Side-chain swaps in a minibinder for 3-oxoacyl-(acyl-carrier protein) reductase

The target is 3-oxoacyl-(acyl-carrier protein) reductase from Sordariomycetes.

Target sequence: MEAIASRKRINPPRDAKPNALAGKVALITGSSSGIGAAVARELSARSASVVINFGWPDLQGAANEVGSSLNTPWIAVEADISTVDGPDKLVKAAVDKFGKIDIIVNNAAKATLAKVEDTTVNLWDTTMNTNVRGAFLVTQAALPYLPPKSEGGGGRIINITSEVATSPEILQTAYATSKGAIATLTRCLAKDLPPTYGCTVNAVSPGIVRTPQFLGELQKMGNAFLTQIFDARTPVDGWIGLPEDVTFAVSFLAEERASWINGASINVSGGMFFD

Starting binder sequence: GLFQDFLDKMIEIVETDYDKEEQLEKMKEIIEAYIKIKDSGDSPEKEDLAFDLFLVLLWFLDVKEDLAKAPDKEEAKEELKIKRKSFVDVLRSL

Co-folded model of the target and the binder:
């Protein structure tokens, strides 16, 4: 079976322009772990100042660990964006620290799994309040603090969606619906916001991306073992996405050169899924 | 058969709270069961379904890990119970 040697997944872009985001402030929701943490590191590597967000006190240590890894100014803000007040709390803290917000990455999400008949109203509402309303309210609260259009604009709103928005699996009804809603919200805001704010609004749609812990444990089984599962299903070598695969797409959408990319959804799945 | 053996192993890992090392061993057993289905060549439909179920398992395990970090431990237990039941019901229906 192991006729095709597995390659290491795409390395973080070390040769990217390290000052591409100099002077920019990036707010990333749900950034104490996973994709959000990797985005925080990637944008800091390009010289952005970073607002790290986590939802509750037990995550403070993880958020501080992310912040300590950055070479640019940062704060870590406890705010549960699923609540009515959390988005405003987060944006206020960001503005109190940095005076502006240039880049918003809506990454915080609650993943859910249930049969339709087992999806309670509470499970549904919690999913939607985190994944949809939270992203909307963070964006809405941040609008006054984006670079003013009269001064050249250049704000960036980047929504992390998911391949399940177009290719759902079983048991994903609430979650997949929420990711479809964010995909639509991205297009709506891409129409509504640039005329006033001079910003762009785009989505990044990750495929299968695993936490470093889980990926590390699977990798102990050996790359040949994992290749047997994924080789026919992921045309690009590297079977399961890494958070760093997603952060490249986020980073180029955040750059000034991306000013004509608006309302797009960038699928980052190695070709396992298409939208 | 091979597919039922795969399903039985899936049910076992979904229903049981293993430590991390034992969970890794159970994941290895499930992957080996999937490879037997793939290598048999008997049913492309069952191979595709087994792959999709394995992806759902990966997602279930991620959700379970997230619930373990949730601030309301009683709510997290109830959510896990629903999620576990949902997945096991589907596996048993196949």
């Amino acid at each position: 079976m192991e006729a095709i040697a597995s390659r290491k997944r795409i390395n973080p872009p070390r040769d990217a322009k390290p000052n591409a985001l100099a002077g920019k402030v990036a707010l990333i929701t749900g950034s104490s772990s996973g994709i959000g943490a990797a985005v925080a590191r990637e944008l800091s590597a390009r010289s952005a100042s970073v607002v790290i967000n986590f939802g509750w006190p037990d995550l403070q240590g993880a958020a501080n660990e992310v912040g300590s890894s950055l070479n640019t100014p940062w704060i870590a803000v406890e705010a549960d964006i699923s609540t009515v007040d959390g988005p405003d709390k987060l944006v206020k803290a960001a503005v109190d620290k940095f005076g502006k917000i240039d880049i918003i990455v809506n990454n915080a999400a609650k993943a859910t799994l249930a049969k339709v008949e087992d999806t309670t109203v509470n499970l549904w509402d919690t999913t939607m309040n985190t994944n949809v309303r939270g992203a909307f309210l963070v964006t809405q609260a941040a609008l006054p603090y984006l670079p003013p259009k009269s001064e050249g604009g250049g704000g960036r709103i980047i929504n992390i969606t998911s391949e399940v928005a177009t290719s759902p699996e079983i048991l994903q009804t609430a979650y997949a619906t929420s990711k479809g809603a964010i995909a639509t919200l991205t297009r709506c805001l891409a129409k509504d916001l640039p005329p006033t704010y001079g910003c762009t609004v785009n989505a990044v749609s990750p495929g299968i991306v695993r936490t470093p812990q889980f990926l590390g444990e699977l990798q102990k089984m050996g790359n040949a073992f994992l290749t047997q599962i994924f080789d026919a299903r992921t045309p690009v070598d590297g079977w399961i996405g890494l958070p760093e695969d997603v952060t490249f797409a986020v980073s180029f959408l955040a750059e000034e050169r991306a000013s004509w990319i608006n309302g797009a959804s960038i699928n980052v799945s190695g070709g396992m899924f298409f939208d | 058969g091979l597919f039922q053996d795969f399903l039985d192993k899936m049910i076992e890992i979904v229903e049981t709270d293993y430590d991390k090392e034992e969970q890794l061993e159970k994941m290895k057993e499930i992957i080996e069961a999937y490879i037997k289905i793939k290598d048999s060549g008997d049913s492309p439909e069952k191979e595709d379904l087994a792959f999709d179920l394995f992806l759902v398992l990966l997602w279930f395990l991620d959700v379970k890990e997230d619930l373990a970090k949730a601030p309301d431990k009683e709510e997290a237990k109830e959510e896990l119970k629903i999620k576990r039941k949902s997945f096991v019901d589907v596996l048993r229906s196949l």

All structures and changes in binding described here are computed, not measured.

Problem: In round 1, does the binder swap E79->Q hurt or help binding?

Solution: Neither, by prediction, so the starting design stays. In the binder's helix 4, E79 forms a salt bridge with target K110, whereas glutamine only grazes target L123. A hydrogen bond from binder E75 to target N122 also disappears, suggesting that neither polar link is essential.

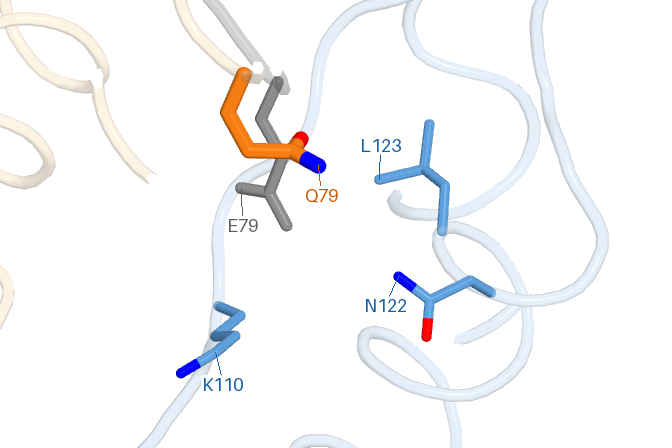
E79->Q near target K110, N122 and L123, with the old side chain gray, the new one orange and target residues blue. Only one of the repeated predictions is pictured each time, with dashes for its possible hydrogen bonds; some don't hold up in repeat predictions, and the text doesn't count them.

Problem: Does S86->K, in round 2, improve the fit at the interface?

Solution: No, predicted binding is far worse, and the swap is dropped. This helix 4 serine rests against target A114 and K115, hydrogen bonding to the target's K115 backbone and to D118. With lysine, the binder cannot be placed reliably. A long side chain probably lacks room here.

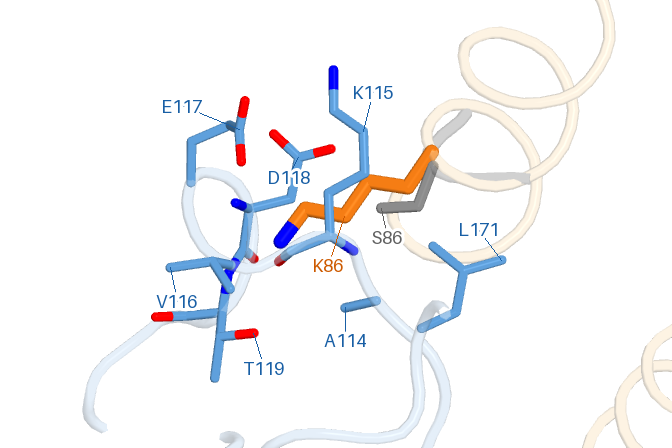
S86->K laid onto the earlier design's pose, near target A114, K115 and D118.

Problem: Do round 3's swaps, I31->A and V63->I, undermine what the best design so far does well?

Solution: No, they improve predicted binding, and both carry forward. In helix 2, binder I31 lies against target F225 and I229, while alanine only brushes target M221 and I229. In helix 3, binder V63 meets target A111, and the larger isoleucine reaches T112 and L113 as well. That added packing may explain the gain, but neither swap is tested alone.

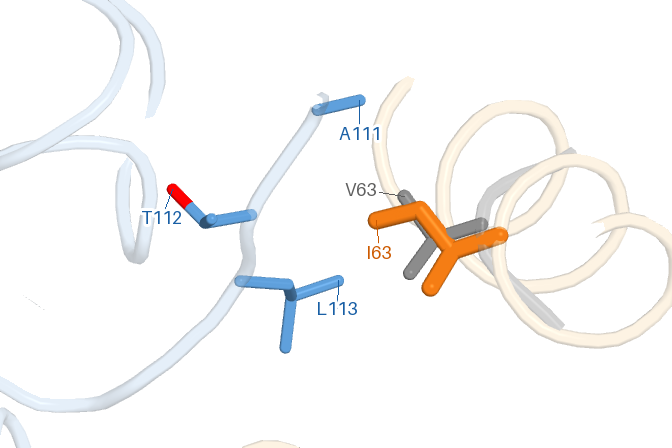
V63->I beside target A111, T112 and L113.

Problem: Are L55->G and E79->I, in round 4, likely to reinforce the interaction?

Solution: No, it is predicted to weaken greatly, and both are discarded. Binder L55 nestles against target I208 and F230, contacts that glycine cannot supply. Isoleucine at binder position 79 gives up the salt bridge to target K110, and binder E47 loses its bridge to target R233. Glycine removes hydrophobic surface and may loosen helix 3, though its share of the loss is unknown.

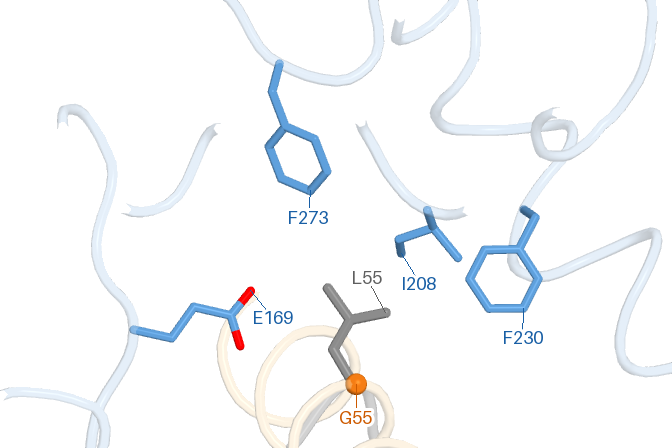
L55->G with target E169, I208, F230 and F273.

Problem: How do M27->Y and W59->T rate in round 5: helpful, harmful or neutral?

Solution: Harmful to modelled binding, so neither stays. Binder position 27 touches target F214 either way. Binder W59 spans target A111, T112, L113, Q172 and Y175, of which threonine keeps only L113. The cost could come from that change, from accommodating the bulky tyrosine, or from both.

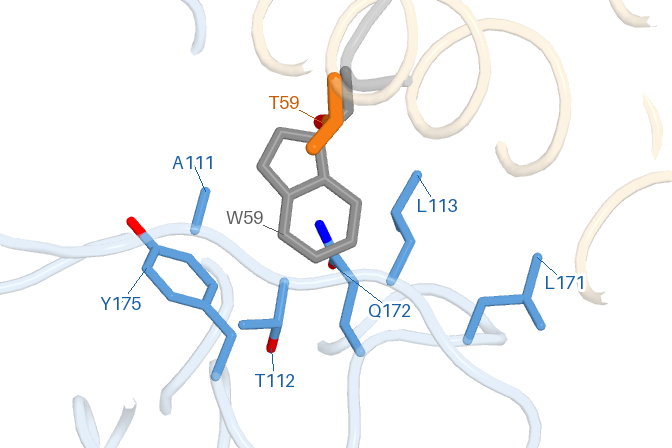
W59->T among target A111, L113, Q172 and Y175.

Problem: Does round 6's pairing of W59->L and I82->R hurt or help?

Solution: It hurts predicted binding badly and is set aside. The binder shifts on the target, and its position 59 leaves the patch around target Y175 for I229, F230 and M272. Binder I82 had leaned on target D118, but arginine finds no lasting partner despite its opposite charge. Neither swap can be singled out as the cause.

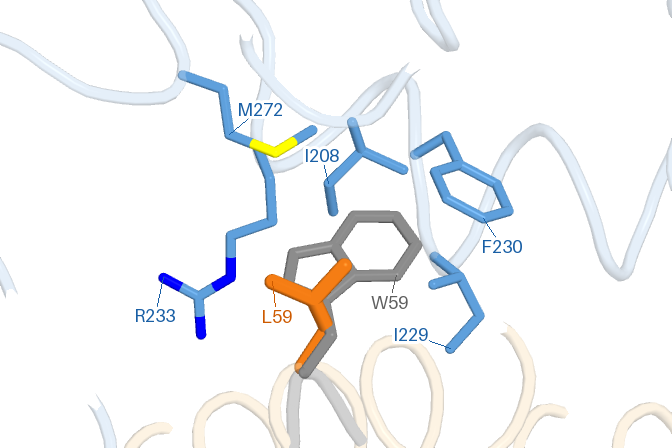
W59->L, with the old binder laid onto the new pose, near target I229, F230 and M272.

Problem: In round 7, does S86->E make the surfaces more complementary?

Solution: No, computed binding worsens sharply, and serine stays. No trustworthy arrangement emerges to replace the one in which serine hydrogen bonds to target K115 and D118. Since both charges fare poorly here, size and the loss of the hydroxyl are the likelier explanations.

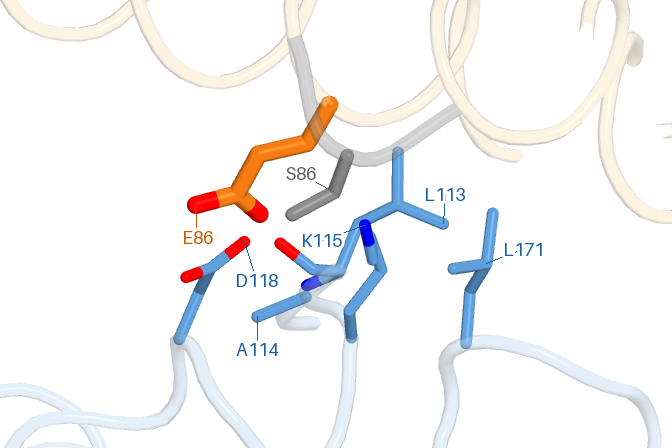
S86->E beside target A114, K115 and D118.

Problem: Do W59->Q and P71->S, in round 8, undercut the best design so far?

Solution: Yes, predicted binding falls, and both are dropped. Glutamine trades the tryptophan's broad packing for a hydrogen bond to target Q172. The binder's loop residue P71 sits against target W56, which serine only skims. A new salt bridge from binder D62 to target R210 apparently does not compensate. This round cannot separate the swaps' effects.

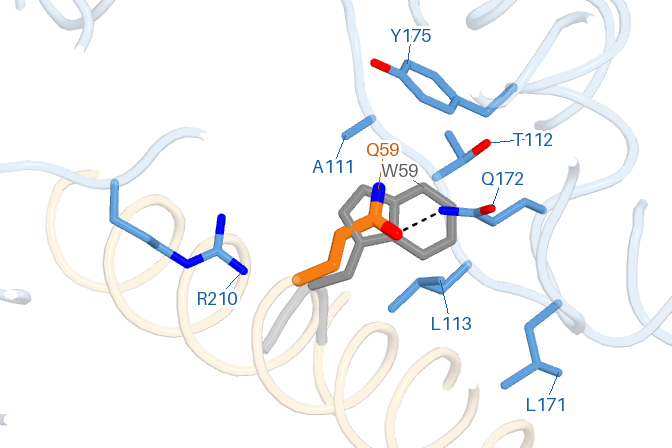
W59->Q with target Q172, Y175 and R210.

Problem: Is D52->R, in round 9, likely to strengthen the interaction?

Solution: Yes, stronger binding is predicted, and the swap carries forward. In helix 3, binder D52 holds a negative charge close to the target's negative E169. Arginine keeps the contact and forms a salt bridge, plausibly turning repulsion into attraction.

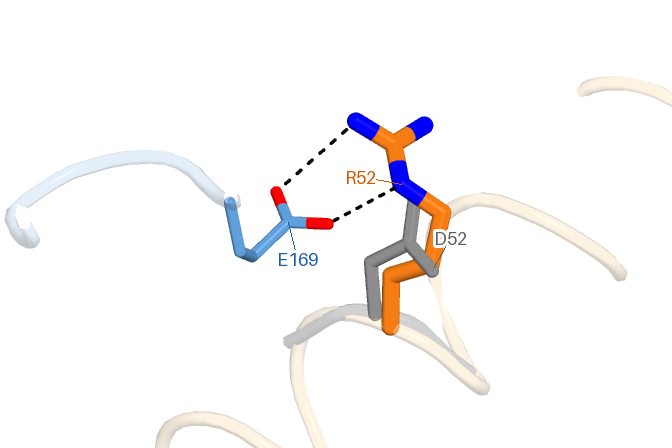
D52->R beside target E169.

Problem: Is round 10's L61->F helpful, harmful or neutral?

Solution: Neutral in the prediction, so leucine remains. This helix 3 leucine scarcely reaches target F214, while phenylalanine settles against it. The contacts do not explain why that brings no gain.

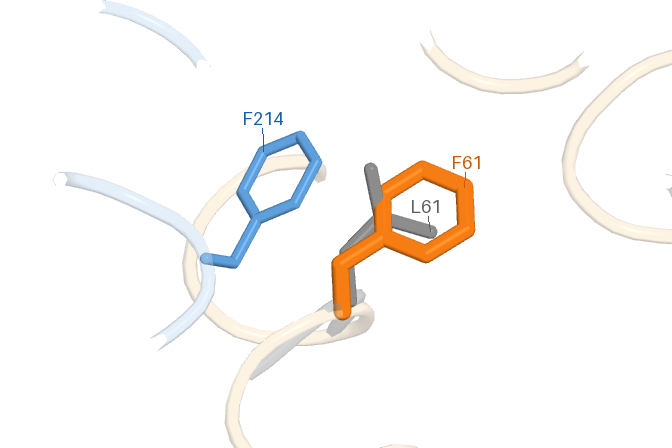
L61->F beside target F214.

Problem: Does K83->I hurt or help binding in round 11?

Solution: It helps predicted binding and joins the best design so far. Both side chains reach from helix 4 to target L113, so no new partner accounts for the gain. Isoleucine probably suits this hydrophobic neighbor better, because partly burying a lysine's charge is costly.

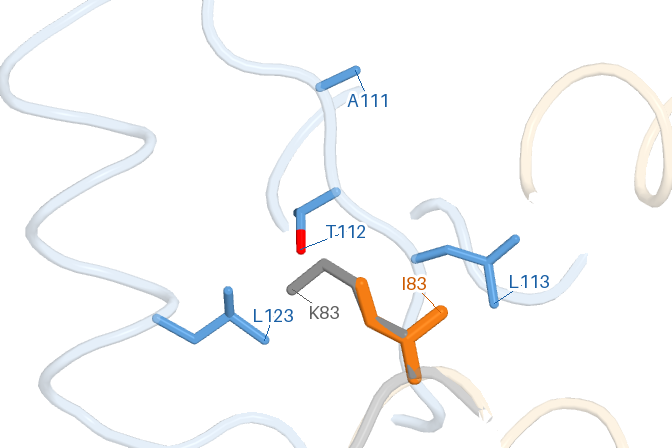
K83->I with target A111, T112, L113 and L123.

Problem: Do R52->H and W59->M improve complementarity in round 12?

Solution: No, expected binding is about the same, and neither is kept. Histidine replaces the salt bridge to target E169 with a hydrogen bond. Binder W59 now contacts target A111, V164, Q172 and Y175, and methionine covers similar ground, exchanging V164 for L113. Both may be adequate substitutes, although opposing effects could cancel.

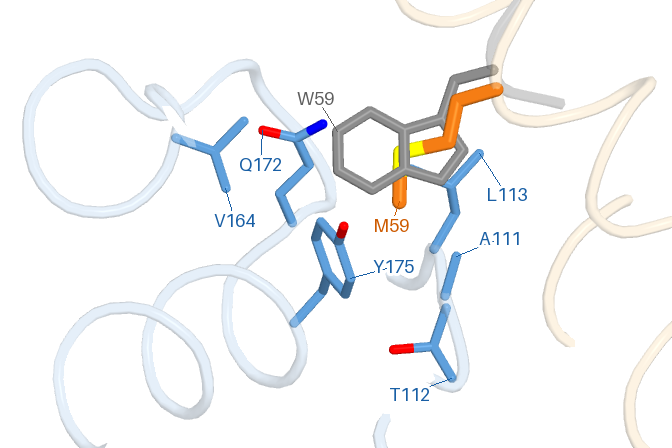
W59->M among target A111, L113, V164, Q172 and Y175.

Problem: Does W59->Q alone, in round 13, undermine the best design so far?

Solution: No, its predicted binding keeps pace, though tryptophan is retained. Glutamine again exchanges broad packing for a hydrogen bond to target Q172, so the large ring seems dispensable in this design. Round 8's loss may therefore reflect P71->S, or the absence then of binder R52 and I83.

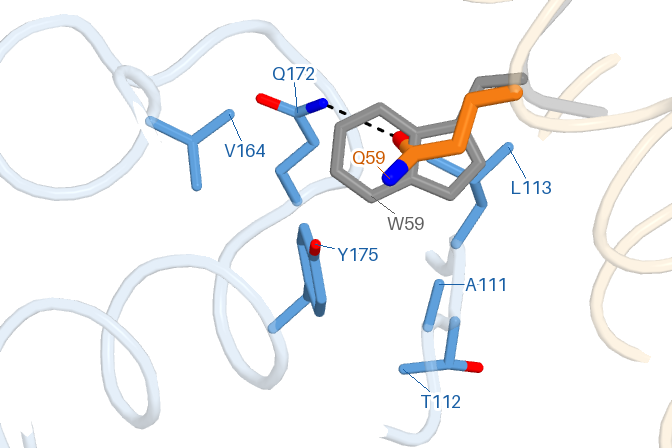
W59->Q among target A111, V164, Q172 and Y175.

Problem: Is round 14's L53->F likely to reinforce the interaction?

Solution: No, modelled binding is left much as it is, and leucine stays. Phenylalanine turns a glancing contact between helix 3 and target I170 into a fuller one, and binder K38 gains a hydrogen bond to the backbone of target Q228. As in round 10, extra contact brings no clear benefit.

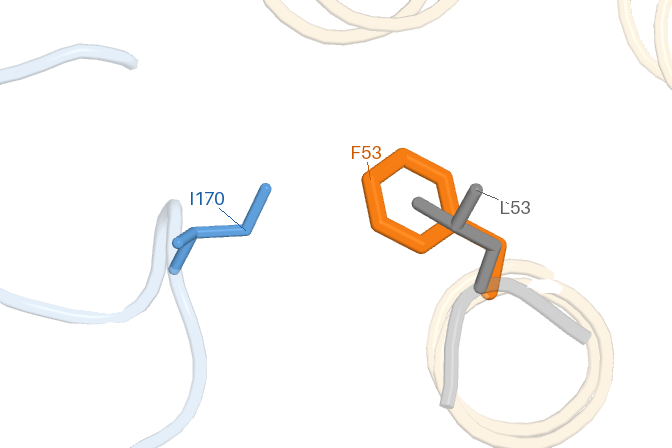
L53->F beside target I170.

The best design overall carries I31->A, D52->R, V63->I and K83->I. It is predicted to bind far better than the start, with a confidently modelled interface.

Final sequence: GLFQDFLDKMIEIVETDYDKEEQLEKMKEIAEAYIKIKDSGDSPEKEDLAFRLFLVLLWFLDIKEDLAKAPDKEEAKEELKIIRKSFVDVLRSL

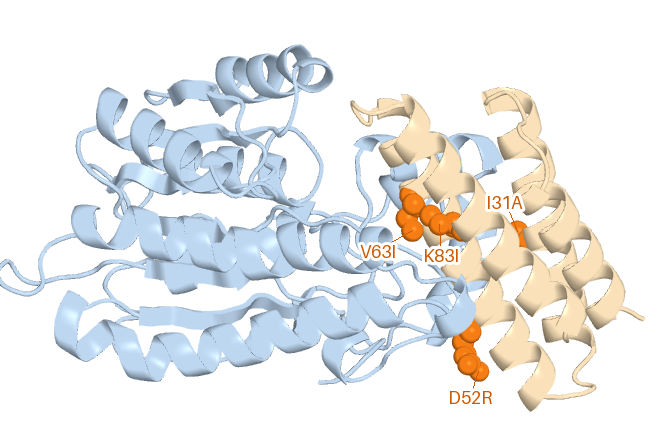
The whole final complex, with the target pale blue, the binder pale orange and side chains that differ from the start as orange spheres.

For this target, the predictions favor a hydrophobic binder face supported by well-matched polar groups. Binder F51, F54, L55 and L58 cover the patch formed by target I208, F214, I229 and F230, while helix 2 lies along target M221 and F225. Near target L113, isoleucine is favored at binder position 83, and at 63 when paired with alanine at 31. Binder position 52 suits a partner for target E169, such as arginine, and position 86 suits a small, hydrogen-bonding serine. In the improved binder, position 59 accepts tryptophan, glutamine or, alongside H52, methionine, all of which reach target Q172.

The predictions argue against an acid facing target E169, long charged side chains at binder position 86 and, less certainly because the swaps are paired, removing binder L55 or P71. Aromatic rings at binder positions 53 and 61 offer no clear predicted advantage.